The binder, a nanobody, covers a surface made mostly of loops on a thioredoxin from Candidatus Poseidoniales. Glycines leave much of the backbone there exposed, and a few hydrophobic side chains lie between the loops.

Target sequence: MHLRAMTHVDEALGQGGRITLLVIGRPGCDDCTRWHHELEQWEGSPLLDIVTLNIRSDLGSSFKEANTWASHIDMVPFNVLYVNGEACAHWNGGQLTGLTDRLAQTGGSPSS

Starting nanobody: EVQLVESGGGLVQAGGSLRLSCVASGISISYNMMAWYRQPPGNERDWVATIWRDKGYYADSVKGRFTVSRDNAKNTLYLQMNSLEPEDTATYYCWDNGAFIWGQGTLVTVSS

Predicted complex (target, then binder):
């Protein structure tokens, strides 16, 4: 899969019938580097976009201000799935099975 | 043993209508994010429509003419195609983002 850096805090994510995986990391994170490499080698999904964010950047700070749930991120790599502009799942870790299980669950239960 | 099988393709006159079916076996497609893609002769696969839960998303070129829907009881995804144009000529594929699989495709030819 192709990875691209986030450019704006208000960037539209998971729009137009697509899913976005936001991968949050930091400089000097070996687990983040391994996770990026694994994602780059993965064939992936035609519906998925992968976007990266350095949580220690100015953009990372702006992201945490705009998304209050993100102020509680204490371990990286941290992952967020977006569909139709909404964060549908978030978790820490760099395992492909963690992602594919959550992609399989993006439909979820329609109630409650 | 998990598979998607498209059907309903054929030759149709411009202005005509077709309904494509994508029957899933070995998995439930209820609430899965699923999509239709098409591959015009000699070109890459292009996104056509996505269904997520009960909402459809459409490429600009088909918006207002095509409708994606799902019958959970029949485990089947549909694409209703109205006001067909010669540029709609392609092999149509369904994609299940739950199981990460394509169907085999069904050919649609729209004659002038």
């Amino acid at each position: 899969m192709h990875l691209r850096a986030m450019t704006h805090v208000d960037e539209a994510l998971g729009q137009g019938g697509r899913i976005t995986l936001l991968v949050i990391g930091r400089p000097g994170c070996d687990d983040c580097t391994r996770w990026h490499h694994e994602l780059e080698q993965w064939e992936g999904s035609p519906l998925l976009d992968i976007v990266t964010l350095n949580i220690r950047s100015d953009l990372g700070s702006s992201f945490k201000e705009a998304n209050t749930w993100a102020s509680h991120i204490d371990m990286v790599p941290f992952n967020v799935l977006y569909v139709n502009g909404e964060a549908c799942a978030h978790w820490n870790g760099g395992q492909l099975t963690g992602l594919t299980d959550r992609l399989a669950q993006t439909g979820g239960s329609p109630s409650s | 043993e998990v598979q998607l099988v498209e059907s309903g393709g054929g030759l149709v006159q411009a202005g005509g209508s077709l309904r494509l079916s994508c029957v899933a076996s070995g998995i439930s497609i209820s609430y899965n994010m699923m999509a239709w893609y098409r591959q015009p002769p000699g070109n890459e696969r292009d996104w056509v429509a996505t269904i997520w839960r009960d909402k459809g998303y459409y490429a600009d070129s088909v918006k207002g003419r095509f409708t994606v829907s799902r019958d959970n009881a029949k485990n089947t995804l549909y694409l209703q195609m109205n006001s067909l144009e010669p540029e709609d000529t392609a092999t149509y594929y369904c994609w299940d983002n739950g199981a990460f699989i394509w169907g085999q495709g069904t050919l649609v030819t729209v004659s002038s």

Residues are numbered sequentially along each chain, without an antibody numbering scheme, and all mutations are in the binder. Nothing here is measured in a lab: every structure and every effect is a computed prediction.

## Mutant 1: Tyr31Phe and Arg53Asn

Tyr31 in CDR1 rests on the target's Gly107 and Pro110, while Arg53 in CDR2 grazes its Thr106 and Gly107. This variant is predicted to bind far less strongly than the starting design, which remains the running best. It has no reliable placement on the target, so the cost of losing the hydroxyl can't be separated from that of losing the long, charged side chain.

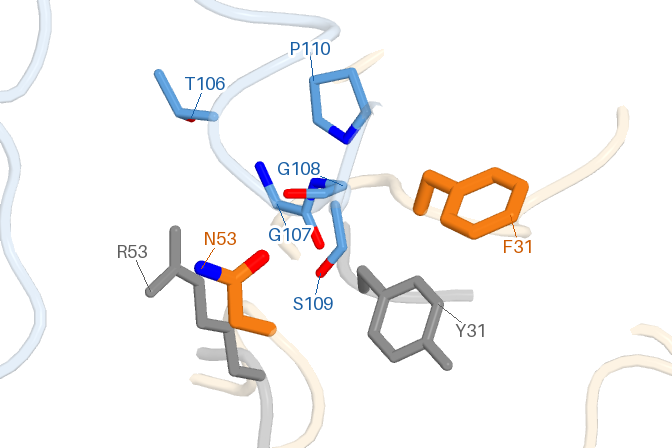
Tyr31Phe and Arg53Asn beside target residues Thr106 to Pro110, with old side chains gray, new ones orange and the target blue. In every panel, a dashed line is a polar contact in that particular model; the text counts only contacts that most of the models share.

## Mutant 2: Met33Leu and Thr50Tyr

Met33 in CDR1 touches the target's Ile19 and Leu47, and Thr50 in CDR2 hydrogen-bonds to the backbone of its Gly17. In the prediction, this form performs far worse than the running best, with no trustworthy pose. Tyrosine may be too long to replace threonine's close backbone bond, though the branched leucine could also fit poorly.

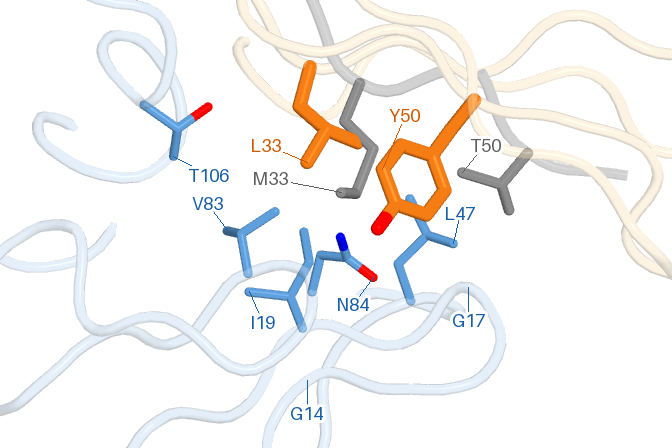
Met33Leu and Thr50Tyr near the target's Gly17, Ile19, Leu47 and Val83.

## Mutant 3: Met33Phe

Here Met33 changes alone, at its contact with the target's Ile19 and Leu47. There is reason to expect that Met33Phe makes binding weaker. The ring keeps both partners and also reaches the target's Val83 and Thr106, so wider contact is no guarantee of a better fit. Flexible methionine probably adapts to this space better than a rigid ring does.

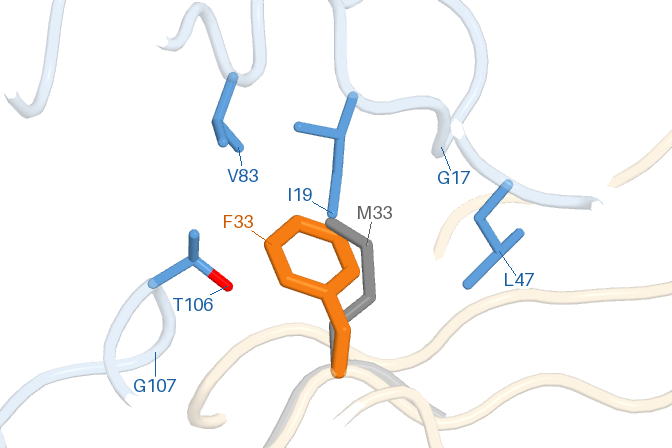
Met33Phe among the target's Ile19, Leu47, Val83 and Thr106.

## Mutant 4: Asn97Leu and Phe100Arg

In CDR3, Asn97 hydrogen-bonds to the target's Ser45 and touches its Leu47, while Phe100 lies against its Trp42, Gly44, Ser45 and Leu103. Taken together, the mutations appear to disfavor binding strongly, and the modelled pose becomes uncertain. Leucine's side chain can't make the hydrogen bond, and arginine brings charge to a largely nonpolar patch. Either could be responsible.

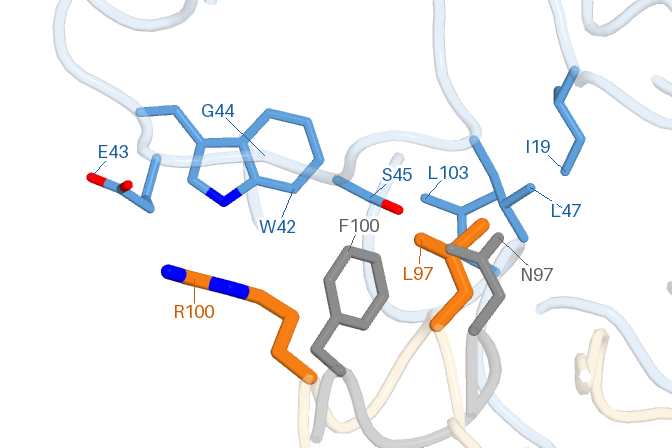
Asn97Leu and Phe100Arg near the target's Trp42, Ser45, Leu47 and Leu103.

## Mutant 5: Tyr57Arg

Tyr57 in CDR2 covers the target's Gly16 and Gly17. The computed binding verdict for Tyr57Arg: greatly worsened, with no convincing complex. Glycines offer a flat stretch of backbone, which likely suits a ring better than a flexible, charged chain.

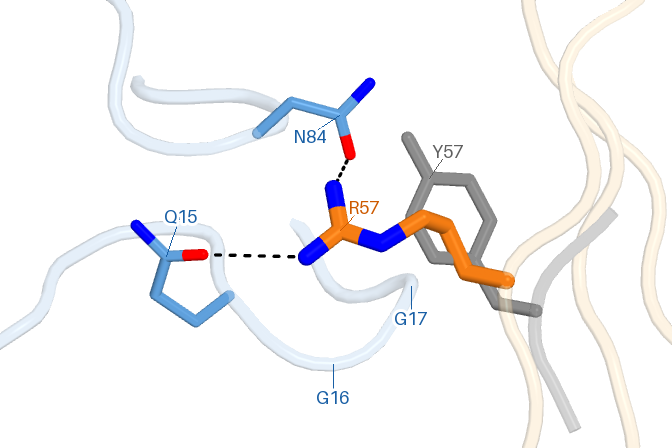
Tyr57Arg beside the target's Gly16, Gly17 and Asn84.

## Mutant 6: Tyr57Phe

The same tyrosine over the target's Gly16 and Gly17 now loses only its hydroxyl. The Tyr57Phe mutation is predicted to boost affinity, and this becomes the running best. Phe57 stays on both glycines and also meets the target's Asn84, although that contact doesn't persist in later models. The ring seems to be the useful part, and it may settle more easily without a hydroxyl that needs solvating.

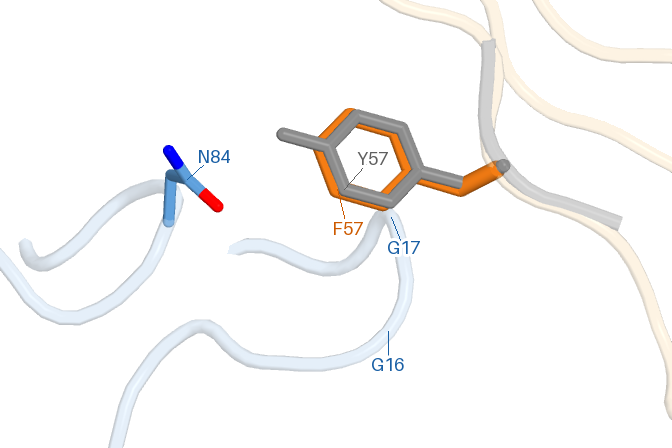
Tyr57Phe with the target's Gly16, Gly17 and Asn84.

## Mutant 7: Asn32Asp and Gly98Lys

Asn32 in CDR1 has no consistent contact with the target, and Gly98 in CDR3 just brushes the target's Ala104. The variant is predicted to bind more strongly than the running best, so both mutations are carried forward with Phe57. Lys98 now leans on Ala104, Asp32 still has no regular partner, and the binder's Met33 loses a contact with the target's Gly17. Lysine's hydrocarbon stem may add useful packing, but neither mutation is tested alone, so the credit belongs to the pair.

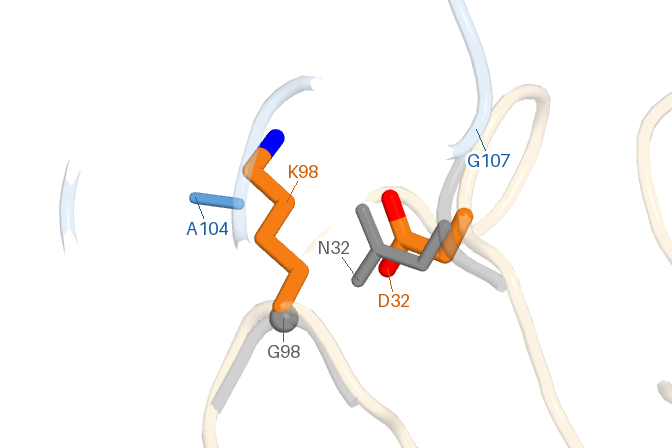
Asn32Asp and Gly98Lys with the target's Ala104 and Gly107.

## Mutant 8: Tyr31Phe and Phe100Val

In the running best, Tyr31 sits against the target's Gly108 and Pro110, and Phe100 still occupies the patch between its Trp42 and Leu103. This form is expected to perform far worse, and its placement is unreliable. Valine is hydrophobic but perhaps too short to span that patch, though the lost hydroxyl at binder position 31 may matter too.

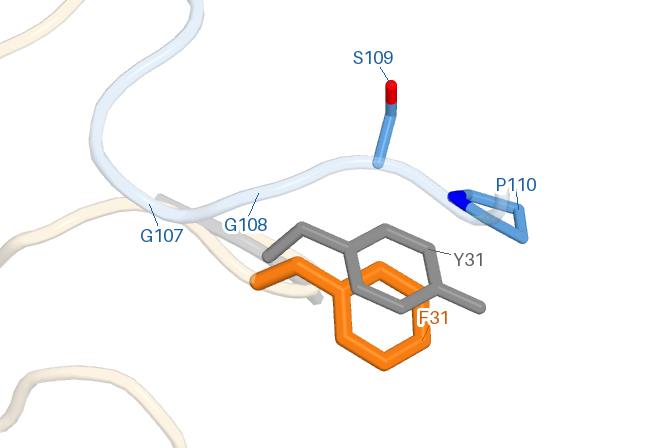
Tyr31Phe, laid onto the earlier design's pose, beside target residues Gly107 to Pro110.

## Mutant 9: Met33Tyr and Phe57Ser

Met33 now touches the target's Arg18, Ile19 and Leu47, and Phe57 covers its Gly16 and Gly17. There is reason to expect much weaker binding from this pair, which yields no dependable pose. Both changes echo earlier losses: a ring goes in at binder position 33, and one comes out at 57.

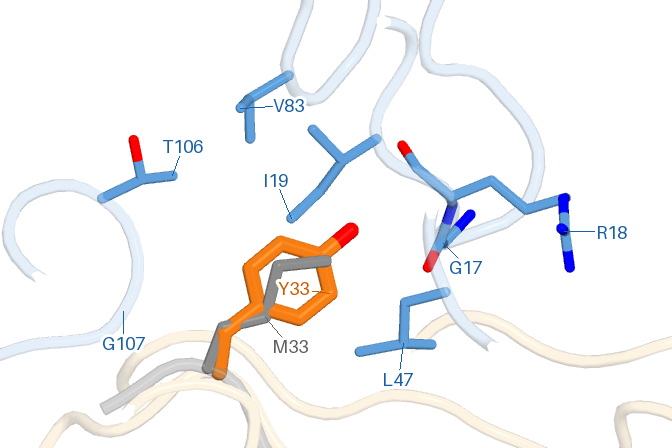
Met33Tyr near the target's Arg18, Ile19, Leu47 and Val83.

## Mutant 10: Tyr31Trp

Tyr31 contacts Gly108 and Pro110 in the target's tail. Taken on its own, Tyr31Trp appears roughly binding-neutral in the prediction, so the running best keeps its tyrosine. Trp31 spreads over Gly108, Ser109 and Pro110 and forms a backbone-to-backbone hydrogen bond with Gly108. The tail may be flexible enough that pinning it down costs about what the added contact returns.

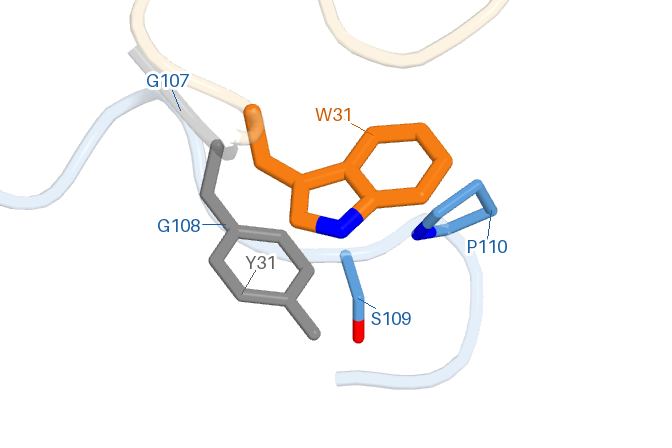
Tyr31Trp along target residues Gly107 to Pro110.

## Mutant 11: Ala35Ser and Phe57Leu

Ala35 in CDR1 meets the target's Leu47, and Phe57 lies over its Gly16 and Gly17. The predicted verdict on binding: sharply worsened, without a credible pose. Serine puts a polar group beside a hydrophobic partner, and leucine lacks the flat face that seems to suit the glycines. Either is a plausible cause.

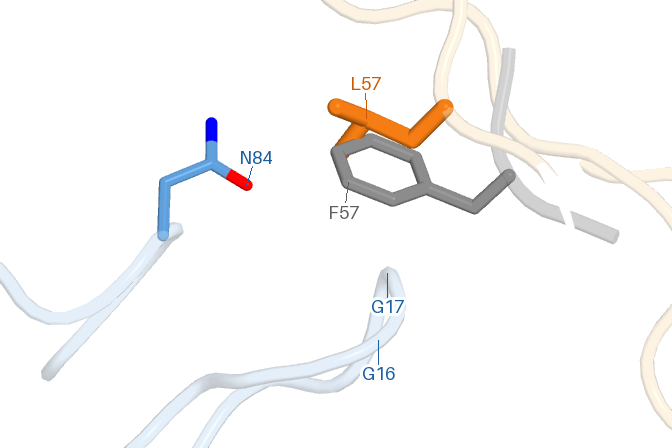
Phe57Leu beside the target's Gly16, Gly17 and Asn84.

## Mutant 12: Tyr31Phe and Ala35Phe

Tyr31 rests on the target's Gly108 and Pro110, and Ala35 on its Leu47. These mutations severely compromise predicted affinity and leave the docking unresolved. A ring may not fit where a methyl group already reaches Leu47. However, every mutant containing Tyr31Phe fares badly and none isolates it, so it stays under suspicion too.

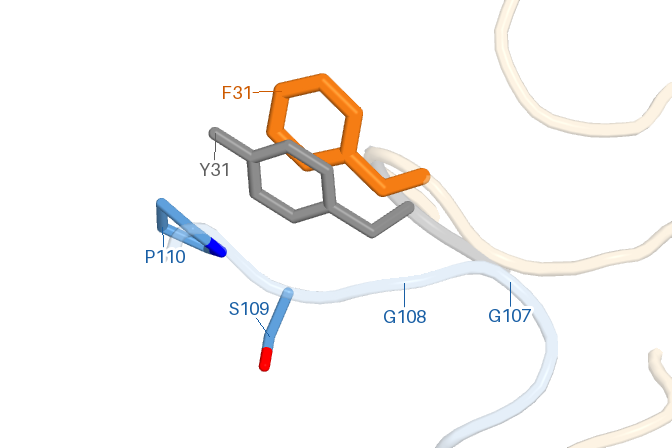
Tyr31Phe, overlaid on the earlier design's pose, with target residues Gly107 to Pro110.

## Mutant 13: Ala35Lys and Arg53Ala

Ala35 touches the target's Leu47, while Arg53 only skims its Gly107 and Gly108. The variant is computed to bind far less strongly than the running best, with no settled pose. Burying a long, charged lysine beside Leu47 would be costly, though removing the arginine may contribute.

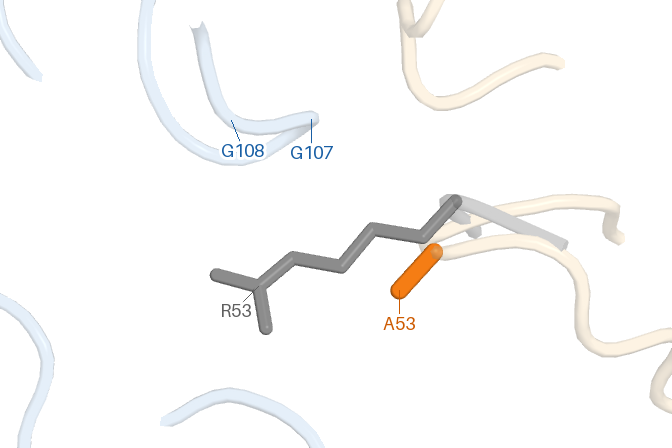
Arg53Ala, laid onto the earlier design's pose, near the target's Gly107 and Gly108.

## Mutant 14: Arg53Leu and Lys98Leu

Arg53 lightly contacts the target's Gly107 and Gly108, and Lys98 lies along its Ala104. Against the target, this form is predicted to perform far worse than the running best and can't be placed with confidence. Both swaps replace a positive charge with a hydrophobic group, but the modest original contacts don't explain so large a loss.

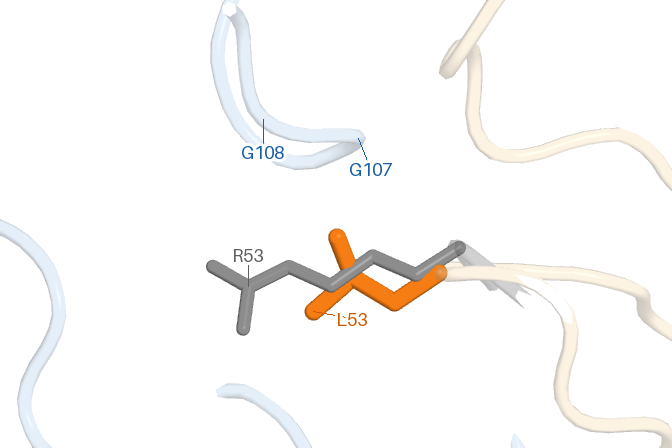
Arg53Leu, overlaid on the earlier design's pose, near the target's Gly107 and Gly108.

## Mutant 15: Tyr31His and Phe57Asp

Tyr31 meets the target's Gly108 and Pro110, and Phe57 its Gly16 and Gly17. The prediction gives reason to expect far weaker binding, and offers no firm pose. As with arginine earlier, a charge replaces the ring over the glycines, which could be enough, but histidine's share is unknown.

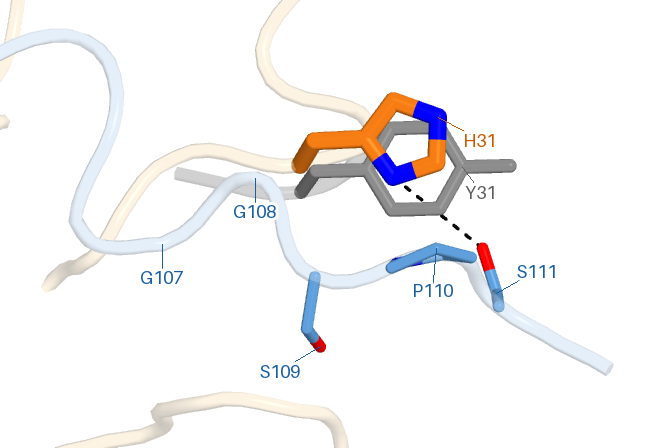
Tyr31His beside target residues Gly107 to Ser111.

## Mutant 16: Lys55Phe

Lys55 in CDR2 makes only glancing contact with the target's Asn84. On its own, Lys55Phe appears to disfavor binding heavily, and the modelled complex is no longer reliable. So faint a contact doesn't account for that. The lysine may instead help the CDR2 loop keep its shape.

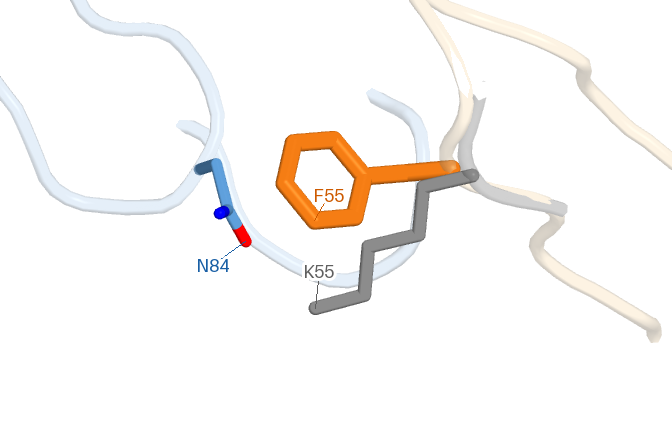
Lys55Phe, laid onto the earlier design's pose, near the target's Asn84.

## Mutant 17: Arg53Trp

Arg53, at the fringe of the target's Gly107 and Gly108, changes alone this time. The modelled binding verdict: much worsened. Trp53 lies against the target's Gly108, Ser109 and Pro110, while the binder's Tyr31 loses its contact with Pro110. The new ring may compete with Tyr31 for the tail. Since every mutant that replaces Arg53 fares badly, even with small side chains, the arginine itself may also matter.

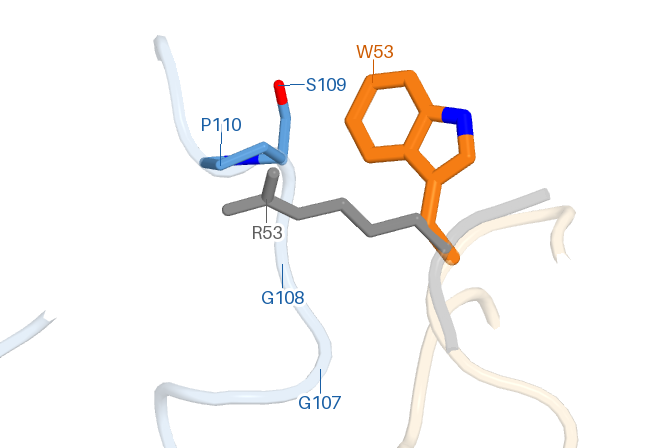
Arg53Trp along target residues Gly107 to Pro110.

## Mutant 18: Tyr31Val and Trp95Leu

Tyr31 touches the target's Gly108 and Pro110, and Trp95 in CDR3 spans its Ser45, Pro46 and Leu47. The pair is predicted to compromise affinity badly, leaving no believable pose. Each mutation replaces a broad ring with a smaller aliphatic group, so either could leave a gap.

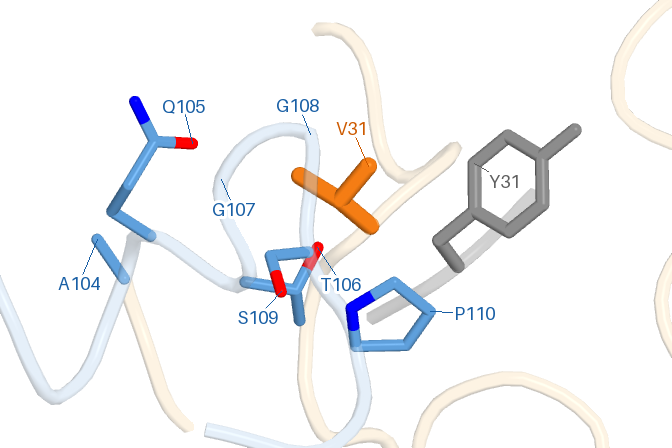
Tyr31Val beside target residues Ala104 to Pro110.

## What this target wants

The best design overall is mutant 7, which carries Asn32Asp, Tyr57Phe and Gly98Lys. It has a confidently modelled interface and is predicted to bind better than the starting design.

Final nanobody: EVQLVESGGGLVQAGGSLRLSCVASGISISYDMMAWYRQPPGNERDWVATIWRDKGFYADSVKGRFTVSRDNAKNTLYLQMNSLEPEDTATYYCWDNKAFIWGQGTLVTVSS

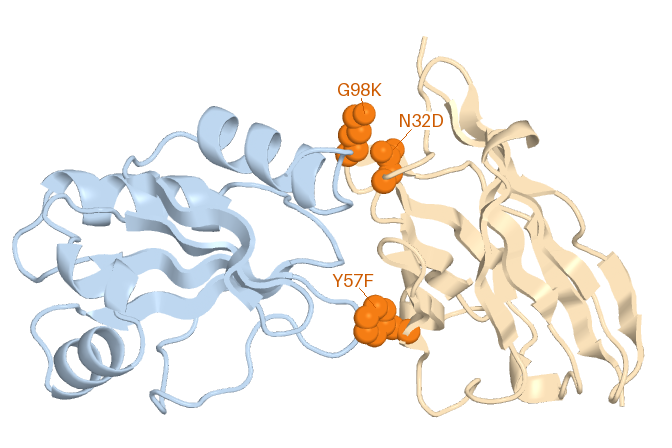
The final complex, with the target pale blue, the binder pale orange and the side chains that differ from the start as orange spheres.

The predictions favor a close, mostly hydrophobic fit around the target's Pro46 and Leu47, supplied by the binder's flexible Met33, small Ala35 and aromatic Tyr37, Trp95 and Trp102. Next to these, the binder's Phe100 covers the target's Trp42 and Leu103. Hydrogen bonds run from the binder's Tyr37, Thr50 and Trp52 to the target backbone at Pro46, Gly17 and Thr106 respectively, and from its Asn97 to the target's Ser45. Of these binder positions, only 33 is changed alone, so support for the others comes from modelled contacts and, for some, paired mutations.

Over the target's Gly16 and Gly17, the predictions favor a flat ring at binder position 57, with phenylalanine ahead of tyrosine. Binder position 31 takes tyrosine or tryptophan about equally well against the target's tail, and Asp32 and Lys98 are favored as a pair.

The predictions argue against a rigid ring at binder position 33, against giving up the ring at 57 and, less directly, against bulk or polarity at 35. They also favor keeping the binder's Arg53 and Lys55, where aromatic replacements prove costly even though the original residues hardly reach the target.